Designing a minibinder for an actinomycete pyridoxamine 5'-phosphate oxidase putative domain-containing protein

Target sequence: MLQNDGFRALDRQLCLRLLARVPVGRVVYTKQALPAVLPVNFCLDADSSVLLRTSAGSDLVRAIDGAVVAFEADEFDAATRSGWSVVVTGRASLLTDADAHAPCPAGGPDSWMPVRDDVLVRIDSEVVTGRELRGA

Starting binder sequence: SEIERARRDFEEEERKFYALRRSGKASVEELDRQKQKALDAGLEYAKKDPGFTDYFVDFIKHN

Modelled complex:
């Protein structure tokens, strides 16, 4: 039986496997005392932390070094009425140039040198929660 | 216990945050500092008590 809201709770291992299936998620962070949401391309590193790239001048970079944030990714199929959502909650840190060799594959057409406008952010996978909606 | 202490730590910081916001007189900087204290305590509680994690995610999403 699914939970009252139609979702089943997922364990950490399954959550991390599901995150690896999608290239985009959303960071939820604090901006000027309000929650802010930013869609990002991401991957998981060897420690199962979330790695993402963002502009060095972005509000995200100014707000998040050392802060606790949430990161959410999901995948739903309307035809089967099924899918999943995973939230990673943890401390975010800005990666230095030495850390820029993290083993996350370079994404898409903006793989220009990272030392110019892009910075890497890591969100530690300290708390991972997931829900699954199973179709009929 | 450690779980009870973590819960009380979060609840104290959460109450301070809501009281500060409800006052209508806090600066953005004051609210951010107090929110970060609640987030720090909440993360430590969520690590110890899986039953808290849904509440904590909702707290982040709505504040």
């Amino acid at each position: 039986m699914l939970q009252n809201d139609g979702f089943r709770a997922l364990d950490r291992q399954l959550c991390l496997r599901l995150l690896a299936r999608v290239p985009v998620g959303r960071v939820v962070y604090t901006k000027q005392a309000l929650p802010a949401v930013l869609p990002v391309n991401f991957c998981l590193d060897a420690d199962s932390s979330v790695l993402l790239r963002t502009s060095a001048g972005s509000d995200l970079v100014r707000a998040i070094d050392g802060a606790v944030v949430a990161f959410e990714a999901d995948e739903f199929d309307a035809a089967t009425r099924s899918g999943w959502s995973v939230v990673v909650t943890g401390r975010a840190s800005l990666l230095t140039d030495a850390d820029a060799h993290a083993p996350c594959p370079a994404g898409g057409p903006d793989s220009w040198m990272p030392v110019r406008d892009d910075v890497l952010v890591r969100i530690d996978s300290e708390v991972v929660t997931g829900r699954e909606l199973r179709g009929a | 216990s450690e779980i009870e202490r973590a819960r009380r730590d979060f609840e104290e910081e959460e109450r301070k945050f809501y009281a500060l916001r409800r006052s209508g007189k806090a600066s953005v900087e004051e609210l951010d500092r107090q929110k970060q204290k609640a987030l720090d305590a909440g993360l430590e509680y969520a690590k110890k008590d899986p039953g808290f994690t849904d509440y904590f995610v909702d707290f982040i999403k709505h504040n």

All structures here are computed, and every effect on binding is a prediction drawn from them rather than a measurement.

Design 1. Binder A38, in helix 2, has no lasting contact with the target. Is the substitution A38V predicted to impair binding? Result: No, it improves predicted binding, and this design becomes the template, the base for further substitutions. V38 makes no lasting contact either, so the interface does not explain the gain. Valine may fill space within the binder better.

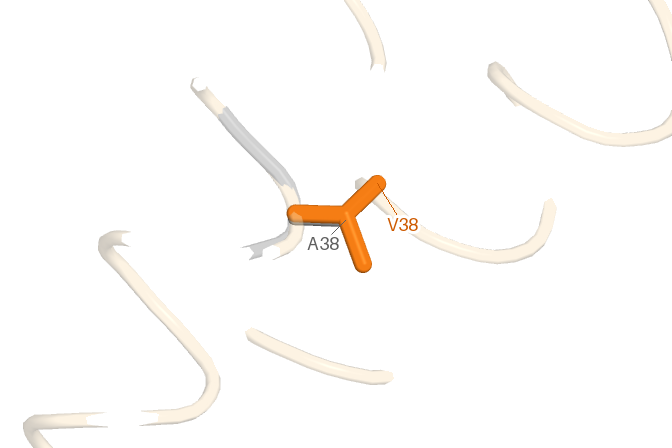
A38V, with no target residue near enough to draw; close-ups show the old side chain in gray, the new in orange and target residues in blue. Only one of the repeated predictions is pictured each time, with dashes for its possible hydrogen bonds; the text counts only contacts that most of the models share.

Design 2. Binder K35, in helix 2, lies against target T30 and hydrogen-bonds to it. Statement: K35R would impair recognition of the target. True? Result: True, predicted recognition is severely impaired. Arginine keeps both interactions, so the contacts leave the loss unexplained. Its broad guanidinium group may fit less well than lysine's compact tip.

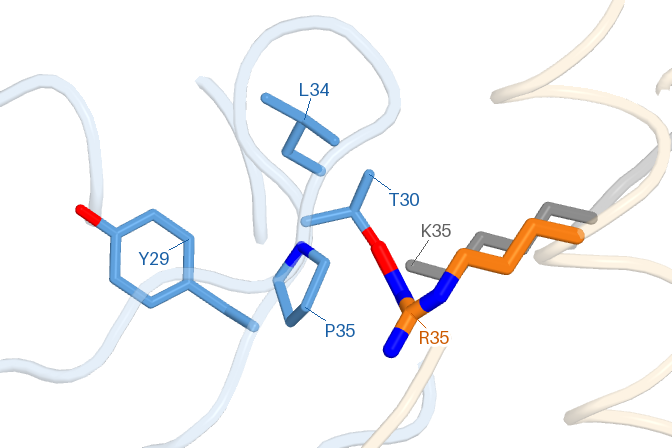
K35R with target Y29, T30, L34 and P35.

Design 3. Binder F56, in helix 3, rests on target strand residues V68 and T89. What binding outcome is expected for F56L relative to the template? Result: Likely greatly impaired. Leucine leaves V68 and only grazes T89. Binder K47, D54 and I60 gain contacts, but helix 2 loses its hold on the target's Q32–A33 loop. The smaller side chain may let the binder shift.

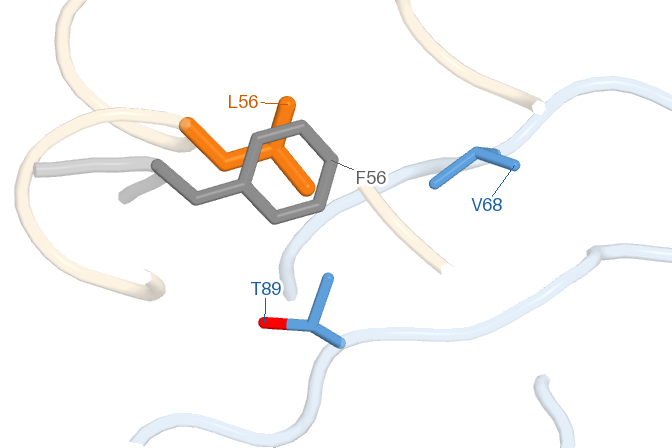
F56L with target V68 and T89.

Design 4. In helix 2, binder L31 touches target A33, while binder L43 covers target V68, T89, G90 and E126. Suppose L31F and L43F were present. Would the binder become poorer? Result: Yes, much poorer in the model. F31 still touches A33. F43 trades T89 for target R91 and V127, and binder L39 loses V68. The ring at 43 may crowd its neighbor, but neither substitution is tested alone.

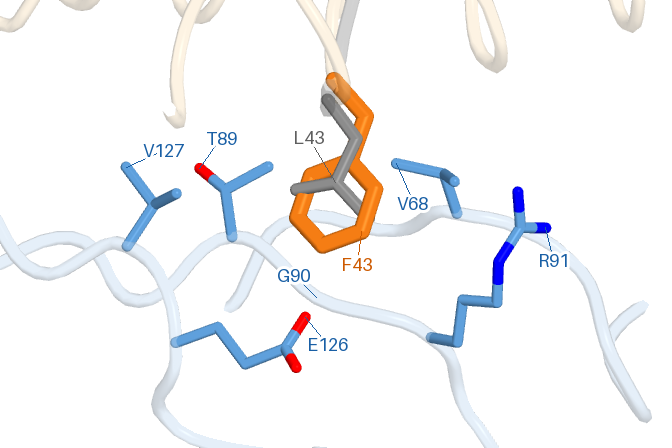
L43F with target V68, T89, G90, R91, E126 and V127.

Design 5. Also in helix 2, binder L39 leans on target V68, and binder A46 brushes target V127. Can L39V with A46V be regarded as beneficial for engaging the target? Result: No, the pair is predicted to be highly detrimental. The binder cannot be placed reliably, so its contacts are unknown. Valine may be too short at 39 or too bulky at 46; this design cannot separate the two.

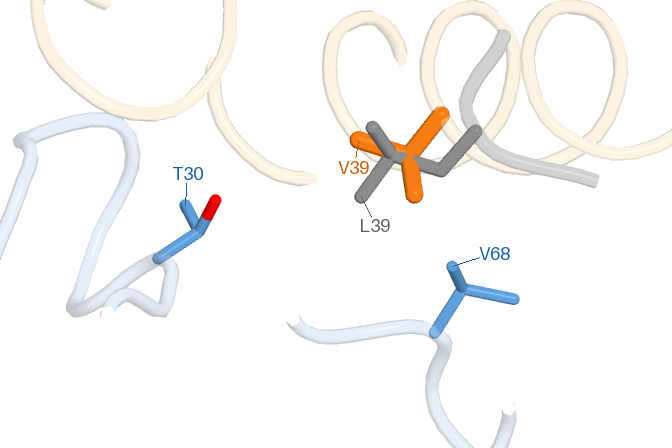
L39V with target T30 and V68.

Design 6. The template retains F56 against target V68 and T89. Is the F56M variant a poorer binder than the template? Result: Yes, it is predicted to be poorer. Methionine holds T89 but not V68. Binder T53 moves from target T129 to T89, binder I60 gains target Y29, and binder K35 loses its hydrogen bond. A flexible chain seems to replace the flat ring only partly.

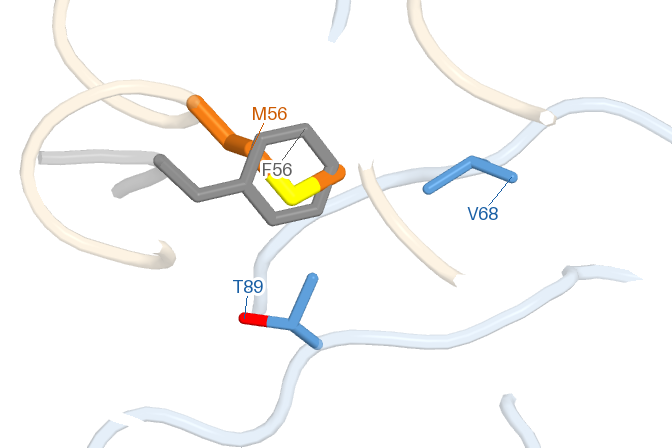
F56M with target V68 and T89.

Design 7. Does F56W, at the same binder position over target V68 and T89, impair binding? Result: Yes, predicted binding is badly impaired, and no dependable bound arrangement emerges. The indole is probably too large. Alongside leucine and methionine, it suggests that this spot needs phenylalanine's particular size and shape.

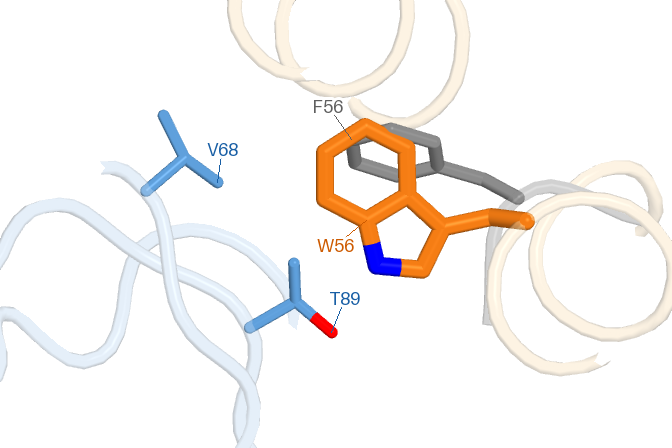
F56W with target V68 and T89.

Design 8. Binder L39 contacts target V68, and binder K61, in helix 3, only skims target V28 and P35. Statement: L39Y with K61V would impair recognition. True? Result: True, modeled recognition is greatly impaired, and the binder's placement is uncertain. Tyrosine may overfill the space at 39, although K61V could also contribute.

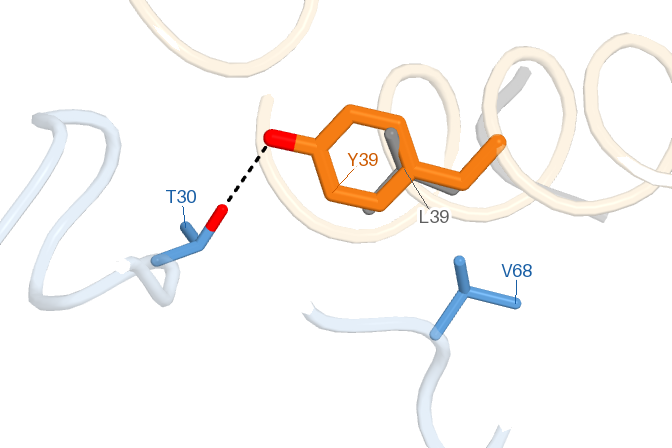
L39Y with target T30 and V68.

Design 9. Binder V57, in helix 3, sits on target V87, and the binder's terminal N63 lightly touches target A33, L34 and P35. What is expected of V57I with N63H? Result: Binding is likely comparable to the template, which is kept. Both new residues repeat the old contacts. Isoleucine preserves a branched hydrophobic side chain at V87, and the terminus probably contributes little.

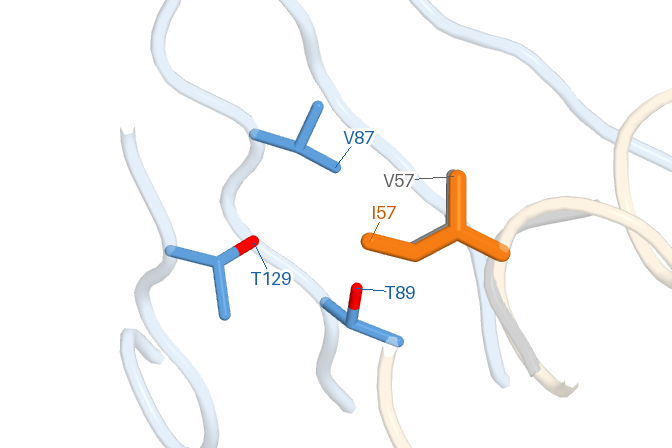
V57I with target V87, T89 and T129.

Design 10. Binder D40, in helix 2, forms a salt bridge with target R91. Suppose D40Y were present. Would binding be poorer? Result: Yes, poorer by prediction. Tyrosine lies against target V68 and R91 and hydrogen-bonds to the backbone of target G66. Binder E44 takes over the salt bridge but also approaches the like-charged target E126. That repulsion and the loss of the original pair may outweigh the added contacts.

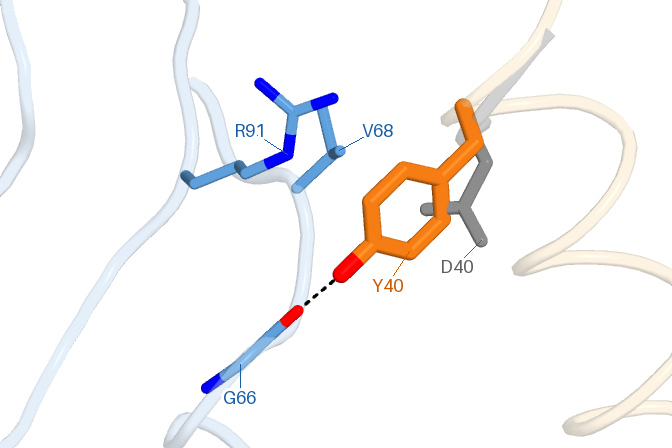
D40Y with target G66, V68 and R91.

Design 11. Binder V28, in helix 2, touches Q32 in a target loop. Can V28I be regarded as beneficial? Result: No, it is predicted to be inconsequential and is not adopted. Isoleucine keeps Q32, while binder K47 loses some contact with target E126. The extra carbon apparently finds nothing more to cover.

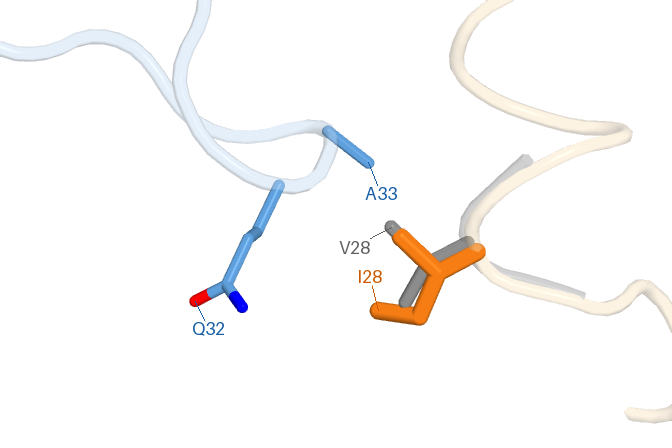
V28I with target Q32 and A33.

Design 12. Binder K61 makes only glancing contact with target V28 and P35. Is the K61Y variant a poorer binder than the template? Result: No, it is a better predicted binder, and it becomes the template. Tyrosine settles firmly against target V28. Its ring probably covers this hydrophobic strand residue better than a flexible, charged lysine does.

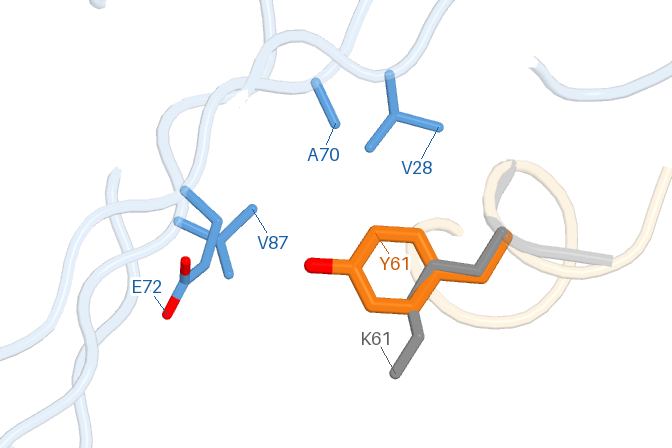
K61Y with target V28, A70, E72 and V87.

Design 13. Binder D32, in helix 2, hydrogen-bonds to the backbone of target A33, and binder T53, in helix 3, meets target V127 and T129. Does D32H with T53R impair binding? Result: No, predicted binding improves, and both enter the template. Histidine keeps the hydrogen bond and also nestles against target T30 and A33, while arginine keeps threonine's partners. Binder A46 now rests on V127, though binder L31, Q36 and L43 lose contact with target A33, A67 and E126, respectively. The added ring contact may help, but the gain cannot be assigned to either substitution.

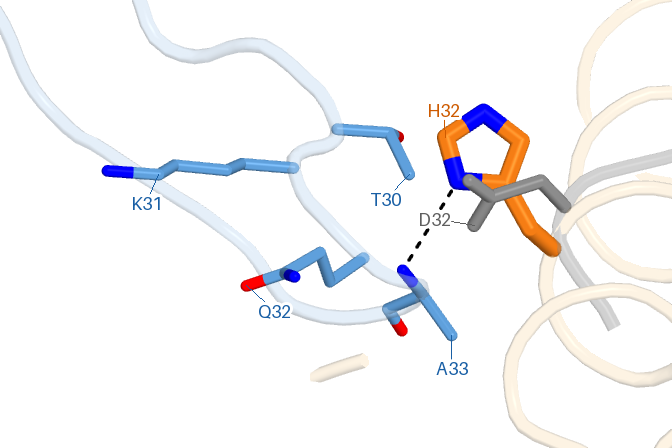
D32H with target T30, K31, Q32 and A33.

Design 14. Binder N63 grazes target A33, L34 and P35. Statement: N63Q would impair recognition. True? Result: Not true; predicted recognition stays steady, and the template stands. Glutamine just brushes A33 and P35, again suggesting a tolerant terminus. Binder L43 regains target E126, and binder K35 gains A33 but loses its hydrogen bond to target T30, so that bond alone may not be decisive.

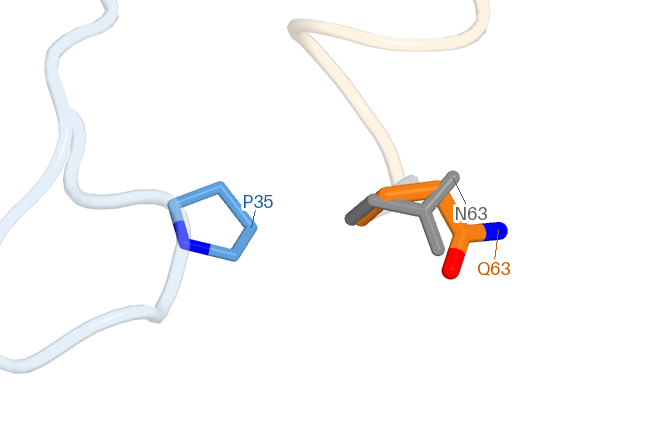
N63Q with target P35.

Design 15. Binder L39 still rests on target V68. What outcome is expected for L39V alone? Result: Binding is likely far weaker than the template's, and the model finds no trustworthy placement. This substitution could therefore account for design 5 without A46V. Valine probably cannot reach across to V68, and it also favors helices less than leucine does.

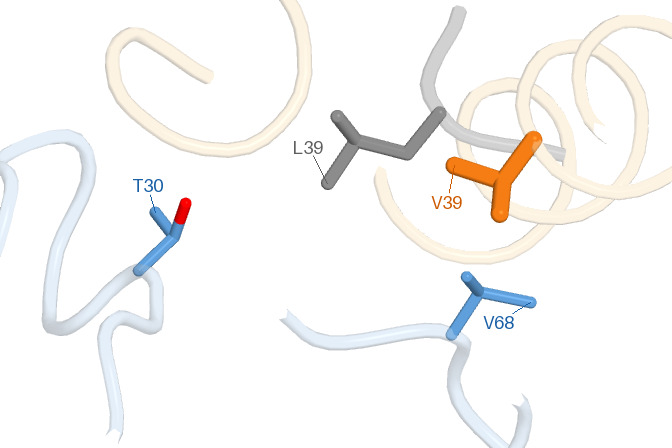
L39V with target T30 and V68.

Design 16. In the template, binder K35 both touches and hydrogen-bonds to target T30. Suppose K35A were present. Would the binder become poorer? Result: Yes, far poorer in prediction. Alanine scarcely reaches T30. Binder L43 gains target E126, but binder R53 leaves target T129 and binder D54 loses its salt bridge to target R131. Given the arginine result, lysine's reach and slender shape both seem to matter.

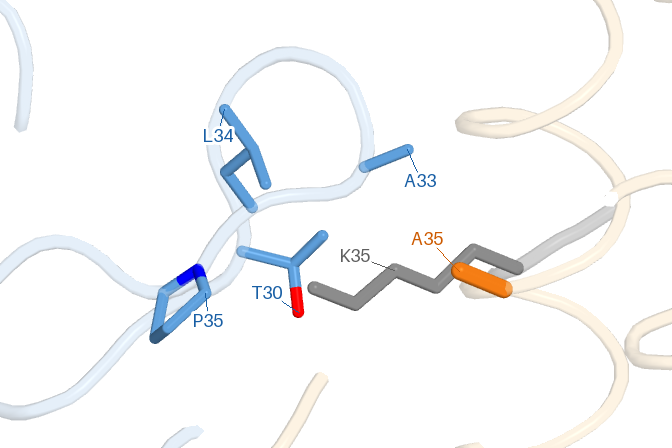
K35A with target T30, A33, L34 and P35.

Design 17. Binder K35 engages target T30, and binder V57 covers target V87. Can K35W with V57Q be regarded as beneficial? Result: No, the pair is predicted to be strongly detrimental, leaving no reliable bound model. Tryptophan may crowd T30, and glutamine brings a polar amide to a hydrophobic contact. Either could be responsible.

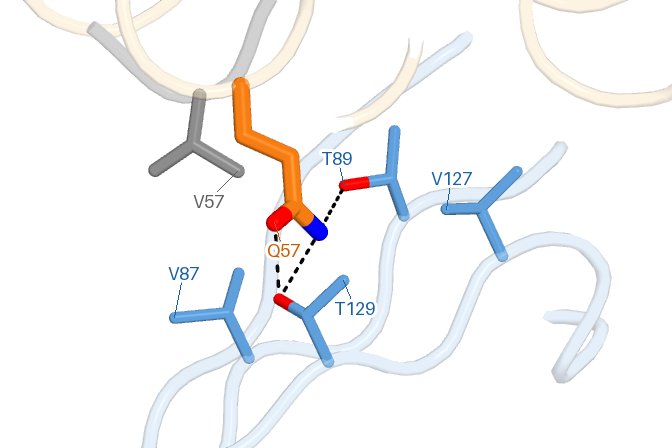
V57Q with target V87, T89, V127 and T129.

The best design overall is design 13, which carries A38V, K61Y, D32H and T53R. Its interface is modeled with confidence, and it is predicted to bind far better than the starting binder.

Final binder sequence: SEIERARRDFEEEERKFYALRRSGKASVEELHRQKQKVLDAGLEYAKKDPGFRDYFVDFIYHN

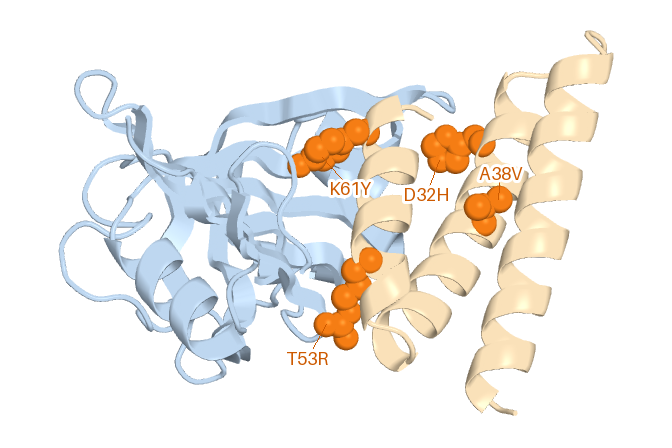
The final complex, with the target in pale blue, the binder in pale orange and side chains that differ from the start as orange spheres.

The predictions favor closely fitted hydrophobic side chains over the target's strands: binder L39 and F56 on target V68, with F56 and L43 also covering target T89. Binder position 57 suits valine or isoleucine against target V87, while binder I60 covers target V28 and A70, and a tyrosine at 61 adds to the contact with target V28.

Around this center, they favor lysine at binder position 35 for target T30 and aspartate at 40 for target R91. Binder K47 and D54 make further salt bridges with target E126 and R131, though neither is varied. Binder H32 and R53 are favored as a pair, and V38 helps without a steady target contact. Binder positions 28 and 63 tolerate the modest changes tried.

The predictions argue against shortening L39, replacing F56 or K35 with either smaller or bulkier residues, and trading the charge of D40 for a ring. Aromatic residues at binder positions 31, 39 and 43 and glutamine at 57 also call for caution, although each appears only alongside another substitution.